# Side-chain replacements in an antibody Fv directed at a Kunitz-type inhibitor

The target was the Kunitz-type serine protease inhibitor LmKTT-1c-like from *Galleria mellonella*.

Target sequence: MYKLIVLMAFLFLHATACDDDDEDDDEPDICNLRLDVGSGSESITRYGFIGSRGCIPFTYKGNGGNANNFSTRSACHRFCIY

Starting Fv, numbered sequentially along each chain: VH: QVQLQESGPGLVKPSETLSLTCTVSGGSTSTTYYWVGWIRQPPGKGLEWIGSIDPDGSTSYNPSLKSRVTISVDTSKNQFSLKMNSMTAADTAVYYCAREPPLTTGRSGHVSPHMFAYWGQGTLVTVSS VL: QSALTQPPSVSGAPGQRVAISCTGSSANIGAGNDVHWYQQLPRTAPKLLIYGNSERPSGVPDRFSGSQSGTSASLVITGLQPEDEADYFCQSYDDSLKALVFGTGTKVTVL

The predicted pose of the binder on its target:
Amino acid sequence: MYKLIVLMAFLFLHATACDDDDEDDDEPDICNLRLDVGSGSESITRYGFIGSRGCIPFTYKGNGGNANNFSTRSACHRFCIY
Amino acid sequence: QVQLQESGPGLVKPSETLSLTCTVSGGSTSTTYYWVGWIRQPPGKGLEWIGSIDPDGSTSYNPSLKSRVTISVDTSKNQFSLKMNSMTAADTAVYYCAREPPLTTGRSGHVSPHMFAYWGQGTLVTVSS
Amino acid sequence: QSALTQPPSVSGAPGQRVAISCTGSSANIGAGNDVHWYQQLPRTAPKLLIYGNSERPSGVPDRFSGSQSGTSASLVITGLQPEDEADYFCQSYDDSLKALVFGTGTKVTVL
Repeated sequence: MYKLIVLMAFLFLHATACDDDDEDDDEPDICNLRLDVGSGSESITRYGFIGSRGCIPFTYKGNGGNANNFSTRSACHRFCIY
Repeated sequence: QVQLQESGPGLVKPSETLSLTCTVSGGSTSTTYYWVGWIRQPPGKGLEWIGSIDPDGSTSYNPSLKSRVTISVDTSKNQFSLKMNSMTAADTAVYYCAREPPLTTGRSGHVSPHMFAYWGQGTLVTVSS
Repeated sequence: QSALTQPPSVSGAPGQRVAISCTGSSANIGAGNDVHWYQQLPRTAPKLLIYGNSERPSGVPDRFSGSQSGTSASLVITGLQPEDEADYFCQSYDDSLKALVFGTGTKVTVL
């Protein structure tokens, strides 16, 4: 339940960004957040962006963390690379 | 324990291509994600990052060297290769390969990228006519 | 004109404290990019000493500590010992150069 609400909130925040420019840096800084494996005992493959390396896999522990955490590489690419 | 070993010729003529191989042993590369970097050090001078590669073949290069550098991987042999074209005397250096450990956290749970925890012993490459 | 600048040398007597600065910019340390430190003993490969600004790998004595503030970082060695005589390099990522960058290096001499 809460995971879906958080995910939809991130989608809504992104959808309100300006749609026409290269100069506008008001996009969320999600891609600049440091990767965070969170807490817990799970071993879930997720994808996050690192500027020098692109979208890379990391092992997420299941709880917490931040929005630089995508379930697929393509989602990370769409969000952080295009 | 993870070990890295550089191999290749120690002498290269000007304008020729340097070709080095880094063999990684003492760990699993098929199930563990990590980066291998190439770093060089001219005698008596500092360290310069050349480029890095992951097991999937994704590369990141120092833009100052990118036009003449190719890094590749053969995961079946745990081998990482460096090729550098158009060598000059300024490229004389000790060449190291180094491995970033599996992505793990610092105290805050954040991933700390770009650290090289395991280094080869280095191989001196001299560019001389 | 290195992206990360260190003093060329520092020295101290056994048991004393020395500090090594790593001066960067808004494009690297000031952009929030972590600083790593390496120790290079004579004629050997570098060895990771500090990562993530302040974390010590297993096997590194607690007399080595790192910190970061603003656009700069510092490595501190307390209780200086003869085996600490080496070259020390900081390292970070530079957003403008799009490259991993190493500091200019500091030779630590134990008197």

All structures and effects described here were computed predictions, and none was measured.

## 1. Heavy H110Y

Replacing heavy H110 with tyrosine made the modelled interaction much stronger. The histidine, in CDR-H3, had rested against target loop residues R34 and D36, and the tyrosine kept the same partners. Its larger ring may have covered them more fully, since an aromatic face is well suited to lying along an arginine side chain. The neighboring heavy V111 also gained contact with target F58. This variant became the best design so far.

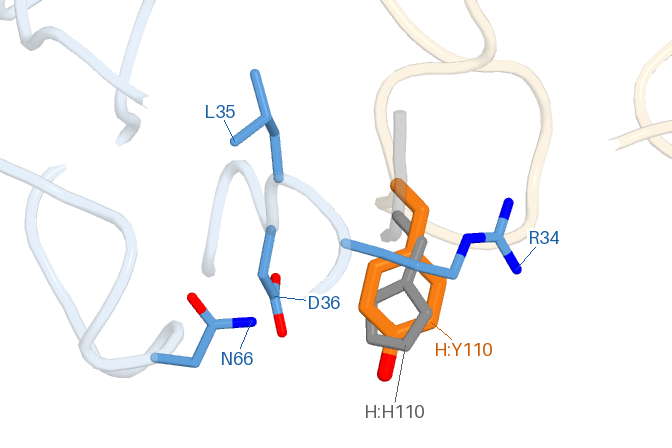
Heavy H110Y beside target R34, L35 and D36, with the old side chain in gray, the new one in orange and target residues in blue. Each close-up shows one of several predicted models, with close polar atoms joined by dashes; the description keeps to bonds found in a majority of the models.

## 2. Heavy Y33W

Heavy Y33W left the modelled interaction essentially unchanged. Both aromatic residues lay against target P57 from CDR-H1, which suggested that either ring could serve the proline. Elsewhere, heavy W35 picked up target I56 and heavy H114 formed a hydrogen bond to target R53, without evident benefit. The replacement was not retained.

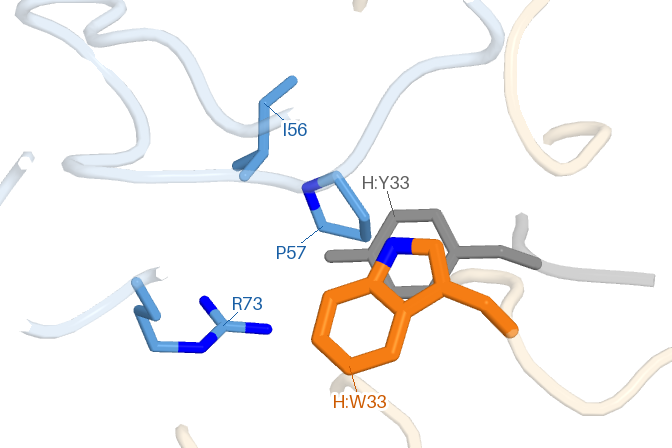
Heavy Y33W near target I56, P57 and R73.

## 3. Heavy L103S + heavy Y110L + light Y93L

The combination heavy L103S + heavy Y110L + light Y93L greatly weakened the modelled interaction. Previously, heavy L103 had touched target I56, heavy Y110 had covered target R34 and D36, and light Y93 in CDR-L3 had met target S52. The variant could not be placed reliably on the target, so its contacts were unknown. Each new side chain was smaller and both tyrosine rings were gone, making lost packing a plausible cause, though not one traceable to a single position. The variant was discarded.

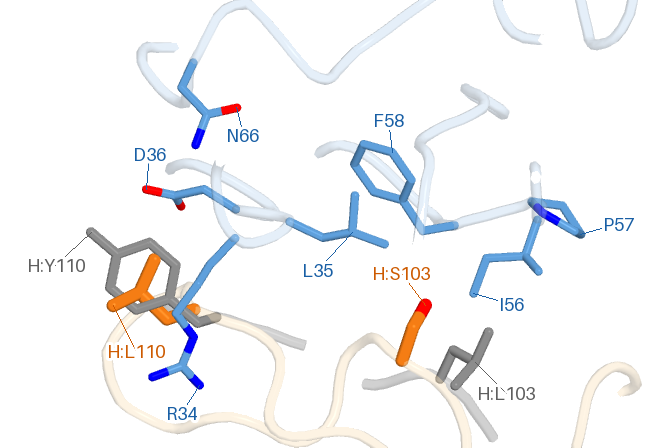
Heavy Y110L and L103S with target R34, D36, I56 and nearby residues.

## 4. Heavy E100M + G109L + Y110Q

With heavy E100M + G109L + Y110Q, the modelled interaction again became much weaker, and no dependable binding geometry emerged. Methionine could not reproduce the salt bridge from heavy E100 to target R53. Leucine added bulk where heavy G109 had made a backbone hydrogen bond with target V37, and glutamine removed the ring over target R34 and D36. Any of these changes could have contributed, and none was kept.

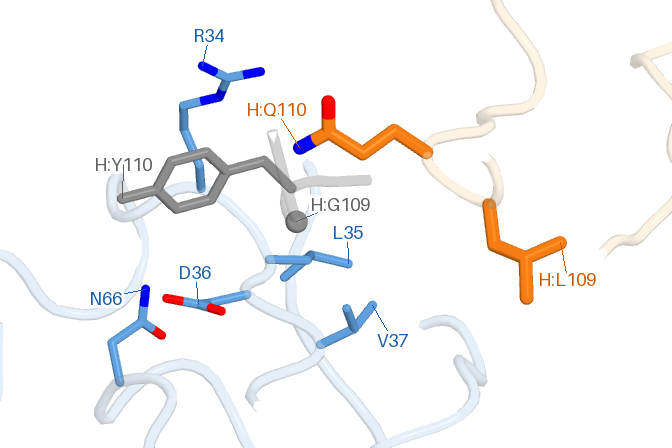
Heavy Y110Q and G109L, laid onto the earlier design's pose, beside target R34, D36 and V37.

## 5. Heavy Y33W + P102L + L103Q

Heavy Y33W + P102L + L103Q strengthened the modelled interaction. Heavy W33 lay on target P57, as the tyrosine had, and heavy L102 now reached P57 too, whereas the proline it replaced had made no stable contact. Heavy position 103 changed partners: leucine had touched target I56, but glutamine settled against target T59 and hydrogen-bonded to its backbone. A side-chain amide can satisfy exposed backbone groups on a strand, which leucine cannot do.

The contacts from heavy W35 to target I56 and from heavy H114 to target R53, seen in variant 2, also reappeared. Because Y33W had been neutral alone, the CDR-H3 replacements were the likelier source of the gain, although this variant did not separate them. All three were carried forward in the best design so far.

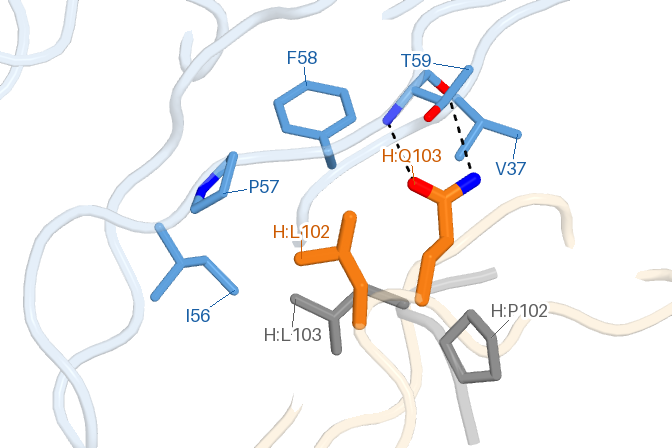
Heavy L103Q and P102L alongside target I56, P57, F58 and T59.

## 6. Heavy W35D + heavy V111A + light Y93E

A large loss in the modelled interaction followed heavy W35D + heavy V111A + light Y93E. Heavy W35 had packed against target R53 and I56, heavy V111 had met target L35 through both packing and a backbone hydrogen bond, and light Y93 had touched target S52. The position of the variant on the target was too uncertain to assign new contacts. Exchanging aromatic rings for carboxylates while shortening the valine probably removed too much nonpolar surface, even with a positive arginine nearby. The set was rejected.

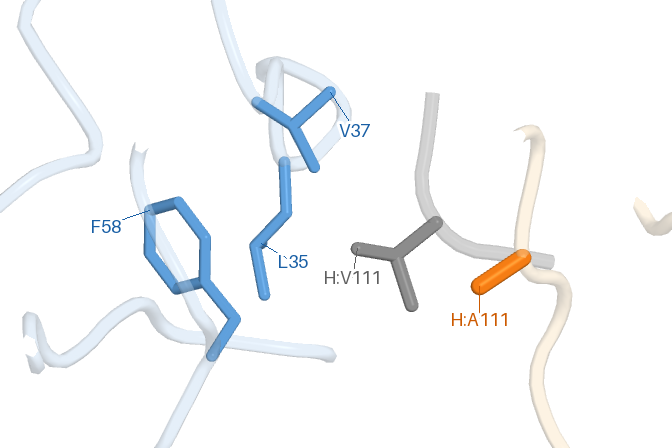
Heavy V111A, laid onto the earlier design's pose, with target L35, V37 and F58.

## 7. Heavy P113S

The modelled interaction was weaker with heavy P113S. The proline ring in CDR-H3 had packed against I50 on a target strand, whereas serine only grazed it. A small hydroxyl-bearing side chain is a poor partner for isoleucine, so reduced hydrophobic contact was the likely explanation. Proline was kept.

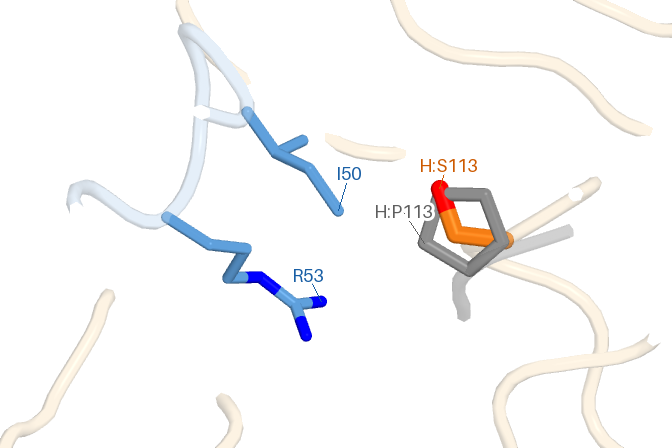
Heavy P113S next to target I50 and R53.

## 8. Heavy L102I

Heavy L102I made no appreciable difference to the modelled interaction. Leucine had rested on target P57, while its β-branched isomer merely brushed target I56, P57 and F58. Heavy Q103 also lost its packing and hydrogen bond at target T59, and heavy T105 lost contact with target V37. The contacts did not explain why these losses cost so little. Leucine remained in the best design so far.

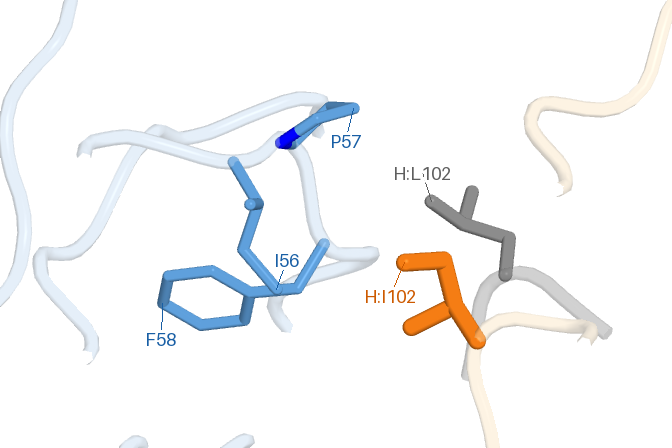
Heavy L102I facing target I56, P57 and F58.

## 9. Heavy Y110K + V111M

Introducing heavy Y110K + V111M made the modelled interaction far weaker. Lysine still touched target R34 but no longer reached D36, and it placed a positive charge beside the arginine. Methionine spread across target L35, V37 and F58, yet the backbone hydrogen bond that valine had made with L35 disappeared. Heavy Q103 also stopped packing against target T59. Broader hydrophobic contact apparently did not compensate for these changes, although the share of each replacement was unknown. Neither was adopted.

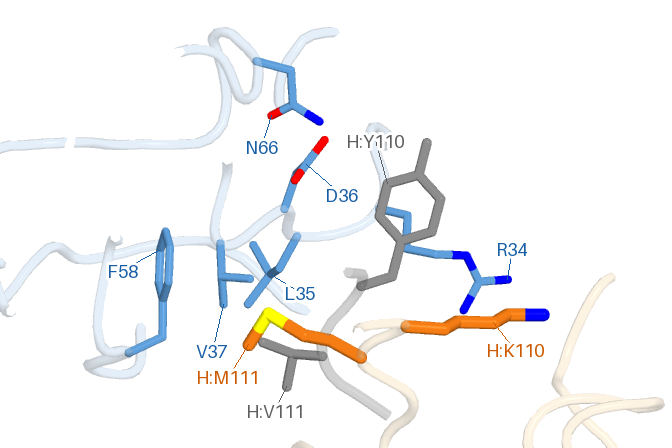
Heavy V111M and Y110K with target R34, L35, D36, V37 and F58.

## 10. Heavy G106D + P113V

The pair heavy G106D + P113V produced a stronger modelled interaction. Heavy G106 in CDR-H3 had lacked a consistent partner, but aspartate formed a salt bridge with target R34. Valine preserved the proline's packing against target I50, consistent with the preference for a nonpolar residue suggested by variant 7. Heavy Q103 gained contact with target F58, while heavy W35 lost target I56 and heavy L102 lost target P57.

The new charge pair offered an attractive explanation, but neither replacement was examined alone. Both entered the best design so far.

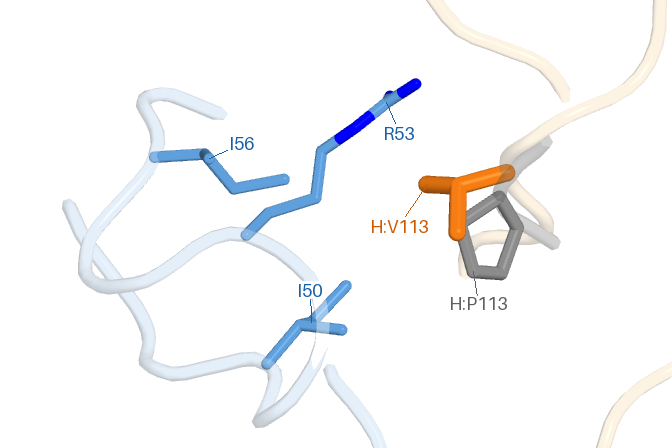
Heavy P113V with target I50, R53 and I56.

## 11. Heavy Q103L

Reverting heavy Q103 to leucine weakened the modelled interaction sharply. Leucine lay against target F58 and T59, as glutamine had, but could not form the hydrogen bond to the T59 backbone. Renewed contact between heavy W35 and target I56 did not make up the difference. This single replacement showed that glutamine mattered in this design, probably through its amide, although variant 8 had lost the same bond with little effect. Glutamine was retained.

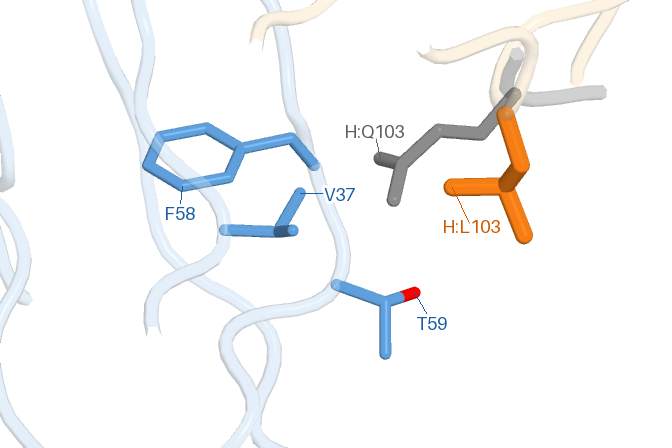
Heavy Q103L beside target V37, F58 and T59.

## 12. Heavy Y110E

Heavy Y110E gave a weaker modelled interaction. Glutamate packed against target R34 and formed a salt bridge with it, and the heavy V111 backbone gained a hydrogen bond to the same arginine. However, the tyrosine's contact with target D36 was lost, as was the salt bridge from heavy D106 to target R34. The glutamate thus seemed to displace an existing charge partner while bringing a negative charge near target D36. Tyrosine, a neutral ring able to span both target residues, stayed in place.

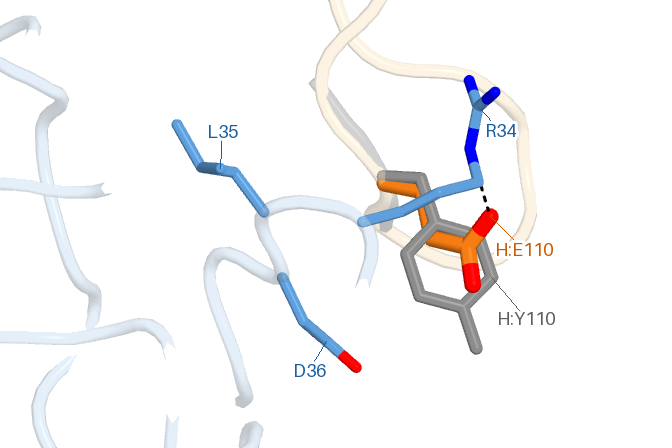
Heavy Y110E near target R34, L35 and D36.

## 13. Heavy W33Y

After the reversion heavy W33Y, the modelled interaction was about as strong as before. Tryptophan had touched both target P57 and F58, whereas tyrosine reached only P57. Together with variant 2, this suggested that the extra reach of the indole added little. The best design so far kept its tryptophan.

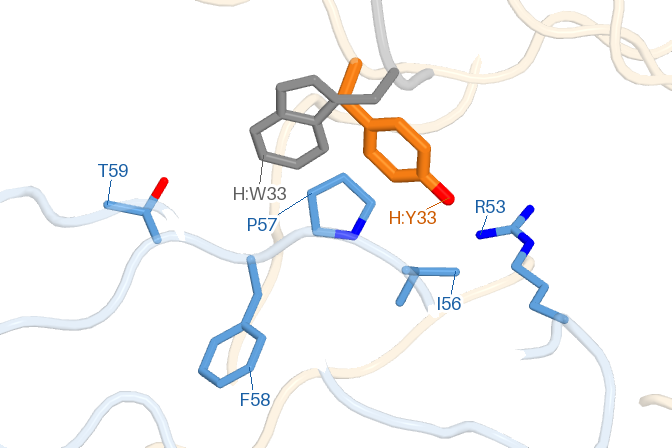
Heavy W33Y with target I56, P57, F58 and surrounding residues.

## 14. Heavy Q103A + G109P + Y110N

Heavy Q103A + G109P + Y110N left the modelled interaction much weaker. Alanine made no lasting contact, giving up the glutamine's packing on target F58 and T59 and its hydrogen bond. Proline kept the glycine's backbone bond with target V37 and added contact with target D36 and G38. Asparagine touched target R34 but, unlike tyrosine, missed D36.

The effects spread to other positions. Heavy T105 lost target V37, heavy V111 lost target F58, and the heavy D106 salt bridge to target R34 broke, while heavy W35 gained target I56 and heavy L102 gained target I56 and F58. The outcome agreed with the single replacements at heavy 103 and 110, but left the effect of proline unresolved. The variant was set aside.

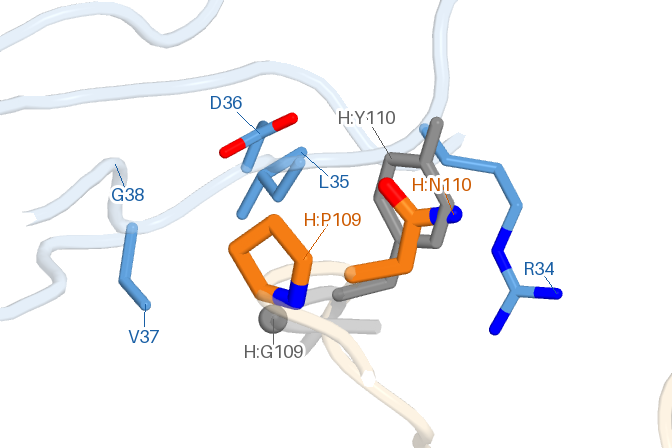
Heavy G109P and Y110N along target R34, L35, D36, V37 and G38.

## 15. Heavy G109N + light D34F

With heavy G109N + light D34F, the modelled interaction fell steeply in strength, and the Fv adopted a different pose. Heavy G109 had paired with the backbone of target V37, but the asparagine instead lay against target R78 and made a backbone hydrogen bond with it. Light D34 in CDR-L1 had formed a salt bridge with target R34, whereas phenylalanine settled on target G65, N66, A67 and N69. Removing the charge pair or constraining the flexible glycine position could each have destabilized the original arrangement. Neither replacement was carried forward.

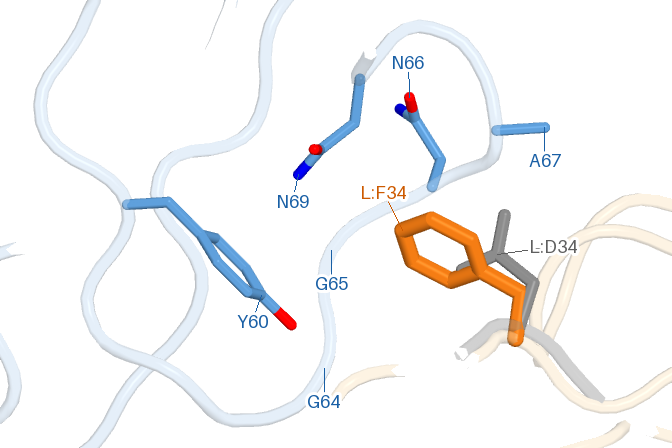
Light D34F with target G65, N66, A67 and N69, the old binder laid onto the new pose.

## 16. Heavy W33Y + L102P + Q103L

Undoing the replacements of variant 5 through heavy W33Y + L102P + Q103L weakened the modelled interaction. Heavy Y33 touched target I56 and P57, where tryptophan had touched P57 and F58. Neither leucine nor proline at heavy 102 engaged the target consistently. Heavy L103 kept the packing against target F58 and T59 but lacked the hydrogen bond. In light of variants 11 and 13, losing glutamine was the most likely cause, although the contacts did not show why the penalty was smaller than for Q103L alone. The reversions were not kept.

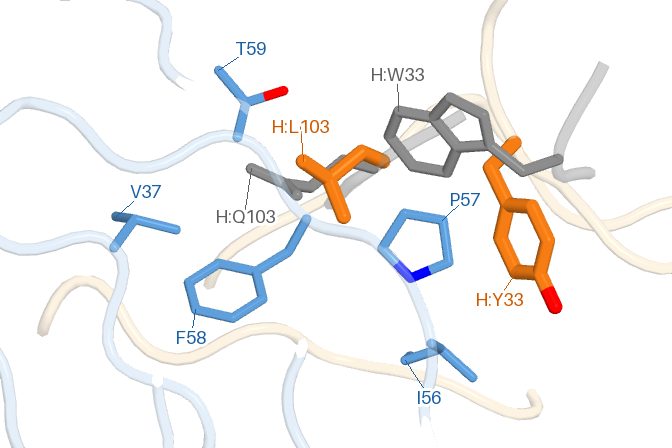
Heavy Q103L and W33Y with target I56, P57, F58 and T59.

## The resulting design and the target's preferences

The best design overall was variant 10, carrying heavy Y33W + P102L + L103Q + G106D + H110Y + P113V with an unchanged light chain. Its interface was predicted with confidence, and its modelled interaction was much stronger than that of the starting Fv.

Final sequence: VH: QVQLQESGPGLVKPSETLSLTCTVSGGSTSTTWYWVGWIRQPPGKGLEWIGSIDPDGSTSYNPSLKSRVTISVDTSKNQFSLKMNSMTAADTAVYYCAREPLQTTDRSGYVSVHMFAYWGQGTLVTVSS VL: QSALTQPPSVSGAPGQRVAISCTGSSANIGAGNDVHWYQQLPRTAPKLLIYGNSERPSGVPDRFSGSQSGTSASLVITGLQPEDEADYFCQSYDDSLKALVFGTGTKVTVL

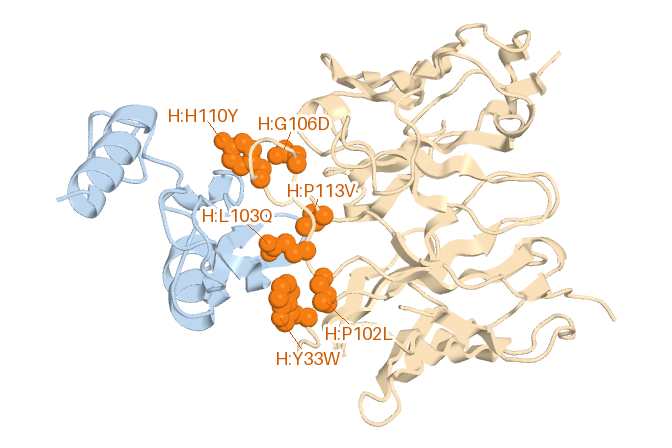
The whole final complex, with the target in pale blue, the binder in pale orange and side chains that differ from the start as orange spheres.

Along the target loop from R34 to V37, the predictions favored tyrosine at heavy 110, spanning target R34 and D36. They also favored designs with acidic partners for target R34 at heavy 106 and light 34, and with heavy G109 and V111 paired to the backbone of target V37 and L35, although these positions were changed only in combinations.

On the target strands, the predictions favored glutamine at heavy 103, able to hydrogen-bond to the T59 backbone, and a compact nonpolar residue at heavy 113 against I50. Tyrosine and tryptophan served equally at heavy 33 over target P57, while heavy 102 accepted leucine or isoleucine. Around target S52 and R53, the favored designs retained heavy W35, E100 and H114 and light Y93, whose individual contributions were not isolated.

The predictions argued against leucine at heavy 103, serine at heavy 113 and glutamate at heavy 110. Every combination that removed the tyrosine at heavy 110 or the glycine at heavy 109 also fared poorly, so new contacts were best sought where they left the existing aromatic packing and backbone pairing intact.